User: The target is acyl carrier protein from Micromonospora.

Target sequence: MELAETLREAVAMLVMTEPEEIGLDTSFAELGVDSLGRLELIALVEQHLGRILPENQTPELDTINEVVKFAESLAAA

Starting minibinder: SPEERFAAALKETLREQMGDDPDVAAALEAETPEEILEAIVRNFGLSEEDQRILRRRFERGRAFAEENPEIQAERLAQVFVRALRILRQ

Co-folded model of the target and the binder:
Amino acid sequence: MELAETLREAVAMLVMTEPEEIGLDTSFAELGVDSLGRLELIALVEQHLGRILPENQTPELDTINEVVKFAESLAAA
Amino acid sequence: SPEERFAAALKETLREQMGDDPDVAAALEAETPEEILEAIVRNFGLSEEDQRILRRRFERGRAFAEENPEIQAERLAQVFVRALRILRQ
């Protein structure tokens, strides 16, 4: 499963709606994702990449697409 | 207490996801979050860098739990154990 779809499904579960309702460019705050939810999403990204992400970069990622873009940049390196 | 809930959640998550790993046994017998962490660090054979990563993640989880007492300890424990499994690989 692609990372974007994994994250969309996770957000849908966190906010109790269907994945199709989750905008990939909608901010986590607008989606209703709280602070723990953000940690859970980052943990899923780490599992997907098989590596730990730098702590000081995650607060700057506000949408699913931003998270995916960041993860892709790490994988390409 | 938040610490007791976090310790219980950590052990349940470790048992569920890593229960077949003999290096988890000491952590499952521990009582406090700190004792759980030290048992993992002592037994997992992690590099010094990976130990520092794990300790930072652990302390972040403790601080988060103390600042947000309404947060489900199970969700926080799953985040921690996921990181541990990545480092174990």

All structures and outcomes here are computed predictions, with nothing measured in a lab. What does the binder edit R56M do?

Advisor: R56M scores about level with the starting design, which remains the baseline. On binder helix 4, R56 only grazes the target's E55, and methionine does the same. The positive charge seems to add little here, despite the acidic neighbour.

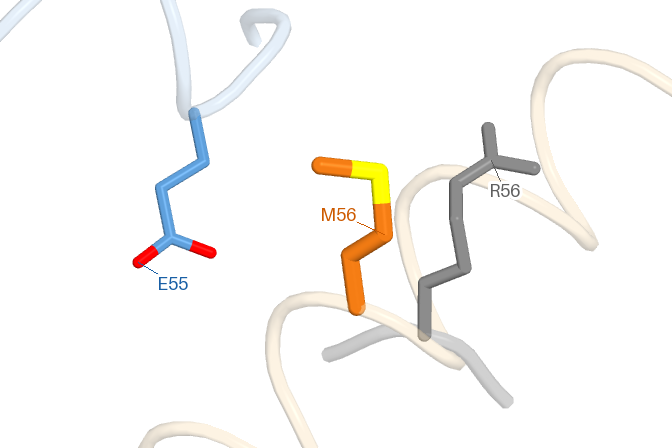
R56M beside target E55, with the old side chain in gray, the new one in orange and target residues in blue. In every panel, a dashed line is a polar contact in that particular model; the text goes by what most predictions agree on, which may be fewer bonds.

User: What about R57Q, next door?

Advisor: R57Q makes no real predicted difference, so the baseline stays. The arginine, also on helix 4, forms salt bridges with target E46 and E55 and a hydrogen bond to the backbone of target L53. Glutamine merely brushes the target's E46 and I52. The contacts don't explain why giving up those bonds costs so little.

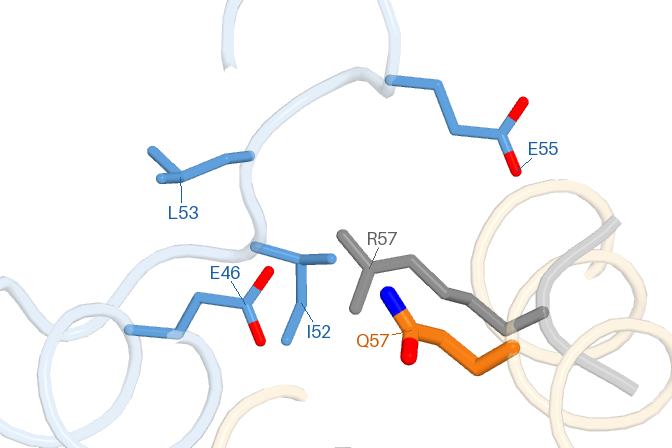
R57Q with target residues E46, I52, L53 and E55.

User: How does R75M fare?

Advisor: R75M is a predicted loss and is dropped. From binder helix 5, R75 lies against target L36 and forms a salt bridge with target E40. The mutant cannot be placed on the target with confidence. Methionine offers a long nonpolar chain but no charge, which suggests that the pairing with E40 matters.

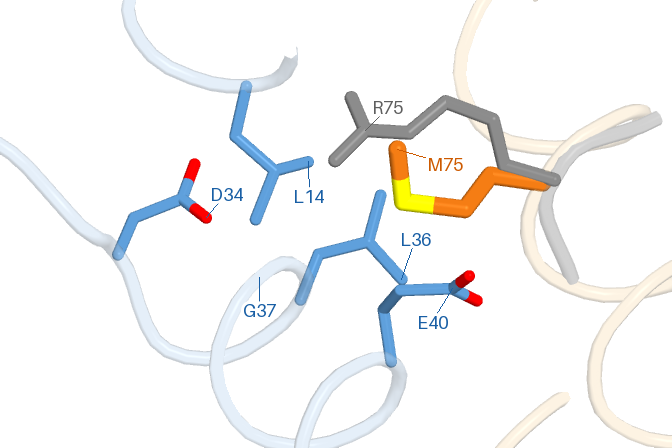
R75M with target residues L14, D34, L36, G37 and E40.

User: And G61I?

Advisor: G61I scores above the baseline and is carried forward. The glycine in helix 4 has no lasting contact with the target, while isoleucine just reaches target L39. That small hydrophobic contact may help, and replacing a flexible glycine may also steady the helix.

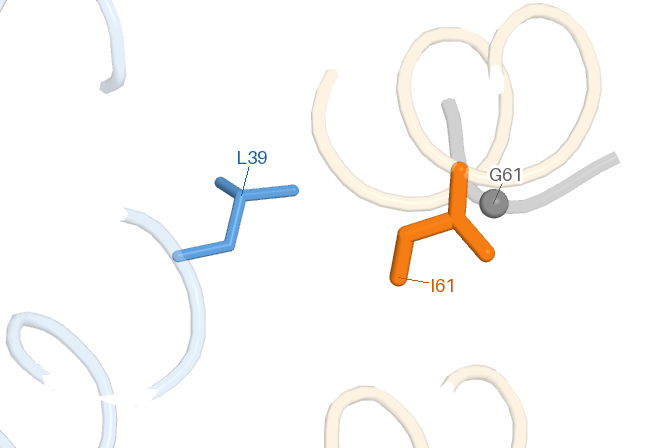
G61I with target residue L39.

User: What happens with I53Q?

Advisor: I53Q brings a large predicted loss, so I53 stays. In the baseline, this helix 4 isoleucine rests on I52, L53 and P54 of a target loop. With glutamine, no reliable arrangement of the complex emerges. Those loop residues are nonpolar, and a polar amide is probably a poor partner for them.

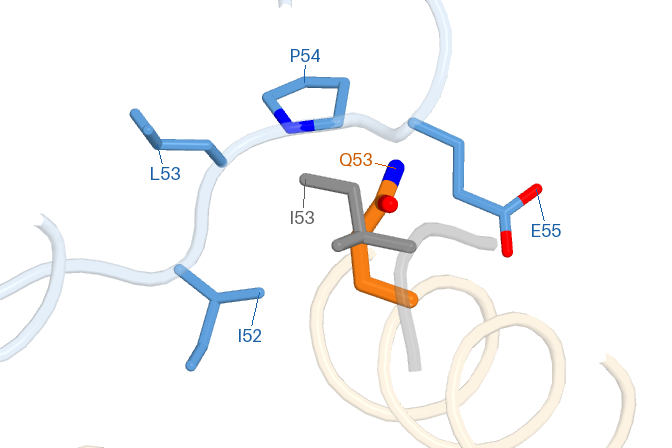
I53Q with target residues I52, L53, P54 and E55.

User: What is the effect of E3L?

Advisor: The predicted effect of E3L is neutral, and the edit is not kept. The position is on binder helix 1, where neither glutamate nor leucine holds a contact with the target. Elsewhere, binder R60 comes to lie against target E55, with no evident benefit.

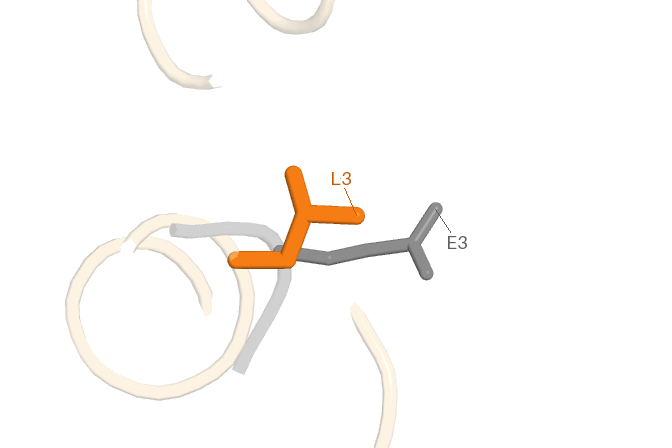
E3L, with no target residue near enough to be drawn.

User: How does I53Y compare with the baseline?

Advisor: I53Y scores far below it and is discarded. Isoleucine's fit against target I52, L53 and P54 gives way to an uncertain placement of the binder. Tyrosine has plenty of nonpolar surface, but it is larger, flat and tipped with a hydroxyl. Together with I53Q, this suggests that the loop favors a compact aliphatic partner.

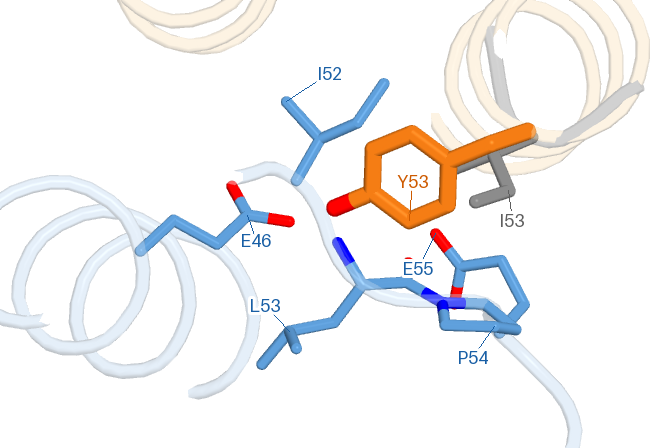
I53Y laid onto the earlier design's pose, with target E46, I52, L53, P54 and E55.

User: What does F64A do?

Advisor: F64A gives a better predicted binder and joins G61I in the baseline. Alanine on helix 4 sits against target S35 and L36, as phenylalanine does. Binder E67 gains a hydrogen bond to target S35, while binder V79 and R60 settle against target L36 and E55, respectively. Binder R82 loses its hydrogen bond to target Q47, and binder I86 leaves target Q47 and G50. The smaller side chain may let the binder seat more closely around S35 and L36.

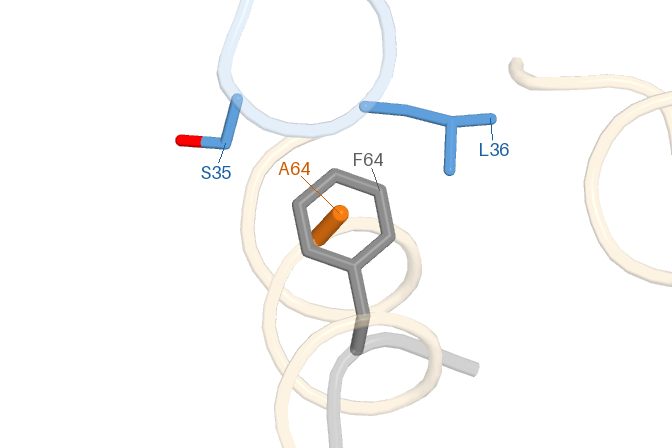
F64A with target residues S35 and L36.

User: And V79W?

Advisor: The predicted effect of V79W is negative, so valine stays. On helix 5, it nestles against target L36 and E40. Tryptophan instead lies on target L39 and hydrogen bonds to its backbone. Binder I86 regains target G50, but binder A64 loses target S35 and L36, and binder E67 loses its bond to S35. The bulky ring probably pries that end of the interface apart.

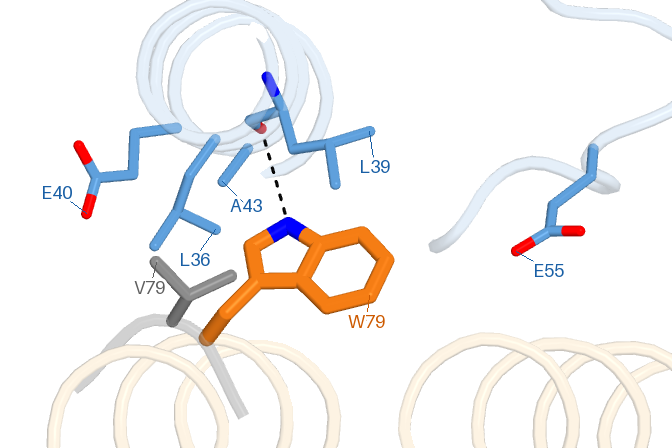
V79W with target residues L36, L39, E40, A43 and E55.

User: What comes of R56N?

Advisor: R56N scores about the same as the baseline, which is unchanged. Binder R56 now leans on target E55, and the shorter, neutral asparagine does too. Binder I86 loses its contact with target I52 at no apparent cost.

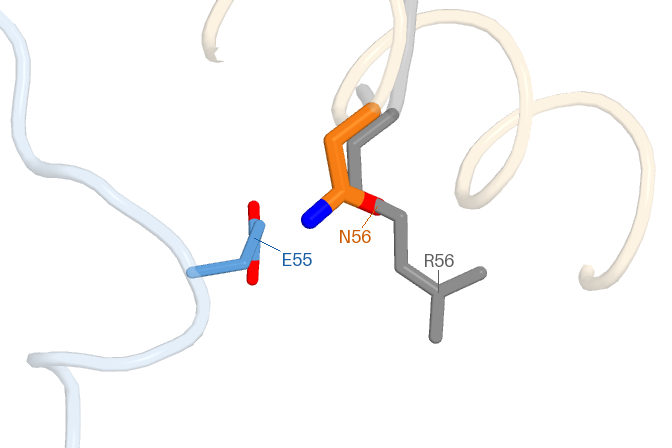
R56N with target residue E55.

User: What about reversing the charge with R56E?

Advisor: R56E is neither a predicted gain nor a loss, and it is not adopted. Glutamate still lies against target E55 and adds a hydrogen bond to its backbone, while binder A64 loses target S35. With positive, neutral and negative residues faring alike, charge at binder position 56 appears unimportant.

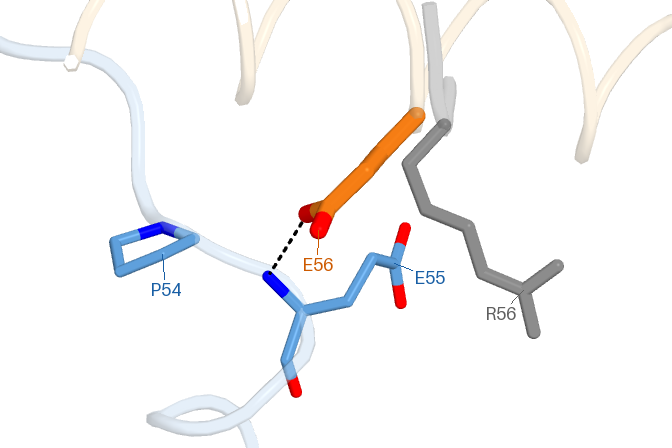
R56E with target residues P54 and E55.

User: How does L76W turn out?

Advisor: L76W makes a poorer predicted binder and is set aside. The helix 5 leucine rests on target L36, whereas tryptophan finds no stable target contact. Binder V79 also shifts from target L36 to L39, and binder R82 regains its hydrogen bond to target Q47. Thinner hydrophobic cover around L36 is a likely cause of the loss.

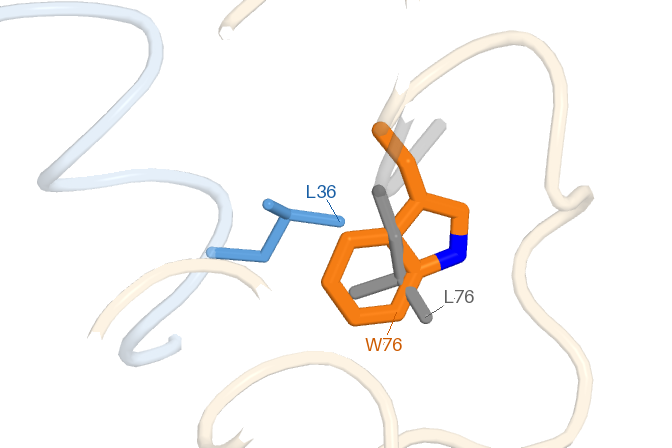
L76W with target residue L36.

User: What happens with A64S?

Advisor: A64S scores far below the baseline, so alanine is retained. Its methyl group meets target S35 and L36, while the serine mutant has no dependable docked structure. A hydroxyl may be costly to bury beside leucine, and serine also favors helices less. Small size alone does not seem to be enough here.

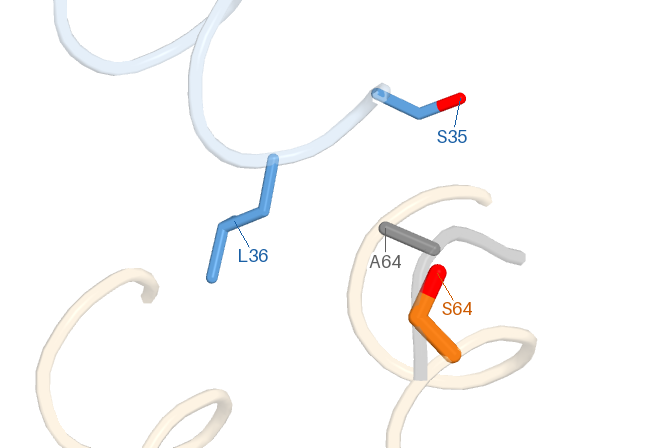
A64S laid onto the earlier design's pose, with target S35 and L36.

User: And R82Y?

Advisor: R82Y is a predicted gain and enters the baseline alongside G61I and F64A. Both arginine and tyrosine at this helix 5 position lie against target A43. The new contacts are further along the binder, where I86 meets target Q47 and Q89 meets target G50. Replacing arginine may let the end of the binder settle more favorably.

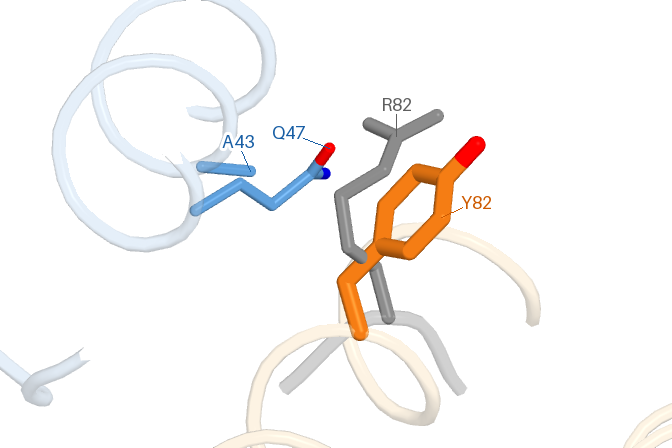
R82Y with target residues A43 and Q47.

User: What does I61Y do?

Advisor: The predicted effect of I61Y is strongly negative, and I61 stays. Isoleucine makes only light contact with target L39, and with tyrosine the binder's position becomes uncertain. Since isoleucine improves on glycine, there may be room for a medium nonpolar side chain but not for a long aromatic one with a polar tip.

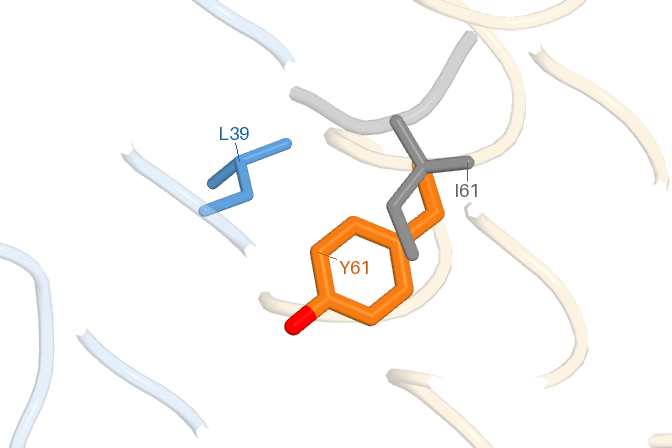
I61Y with target residue L39.

User: How does R57G fare?

Advisor: R57G yields a far poorer predicted binder and is rejected. Arginine pairs with target E46 and E55 and bonds to the backbone of target L53, while the glycine mutant cannot be reliably positioned. Losing those bonds may not be the whole cause, because R57Q gives them up harmlessly in the starting design. Glycine may loosen helix 4 and leave a gap, or this baseline may depend more on the arginine.

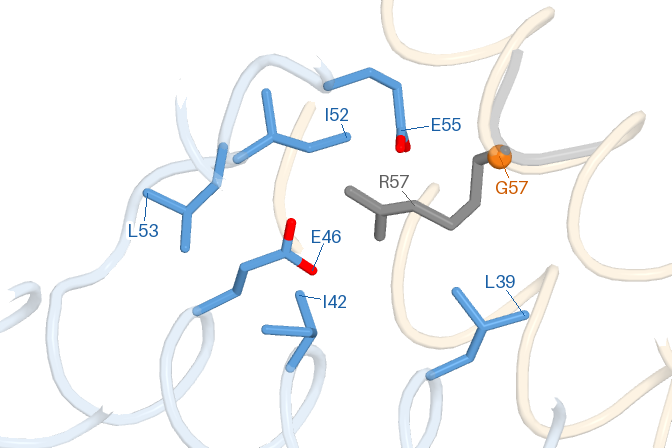
R57G laid onto the earlier design's pose, with target L39, I42, E46, I52, L53 and E55.

User: What about Y82D?

Advisor: Y82D scores above the baseline and is kept. Where tyrosine rests on target A43, aspartate only skims A43 and Q47. Binder R57 adds packing against target E55, and binder Q89 loses target G50. These contacts don't clearly explain the gain, though they suggest that close packing on A43 is dispensable.

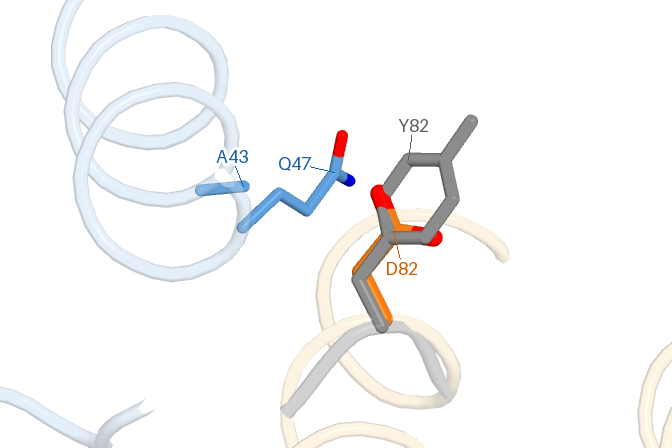
Y82D with target residues A43 and Q47.

User: Which design is best overall, and what does this target want from a binder?

Advisor: The best design carries G61I, F64A and R82D, the last by way of tyrosine. It scores far above the start, and its interface is predicted with confidence.

Final sequence: SPEERFAAALKETLREQMGDDPDVAAALEAETPEEILEAIVRNFGLSEEDQRILRRRFERIRAAAEENPEIQAERLAQVFVDALRILRQ

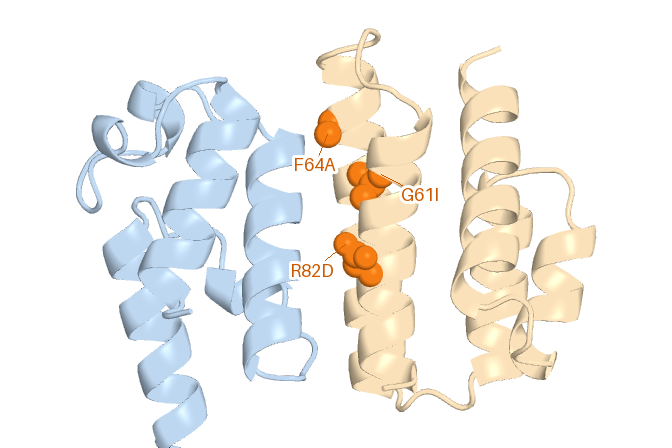
The whole final complex, with the target in pale blue, the binder in pale orange and side chains that differ from the start as orange spheres.

The predictions favor a binder whose helices 4 and 5 cover two nonpolar patches and pair with the nearby glutamates. One patch centres on target L36, surrounded by binder A64, I71, R75, L76 and V79, with binder E67 hydrogen bonding to target S35. The other is the target loop from I52 to P54, met by binder I53, with binder I86 and L87 also resting on I52. Binder arginines supply the salt bridges: R75 to target E40, R57 to target E46 and E55, and R60 to target E55.

On the binder, the favored side chains are a compact aliphatic one at 53, a medium hydrophobic one at 61, alanine at 64, arginine at 75, and leucine and valine at 76 and 79. Arginine is the safest choice at 57, although glutamine is tolerated in the starting design. Aspartate does best of the residues tried at 82, for unclear reasons, while 56 accepts varied chemistry. The predictions argue against glutamine or tyrosine at 53, serine at 64, glycine at 57 and losing the charge at 75. They also disfavor large aromatic rings at 61, 64, 76 and 79, where smaller nonpolar side chains appear to fit the surface around target L36 and L39 better.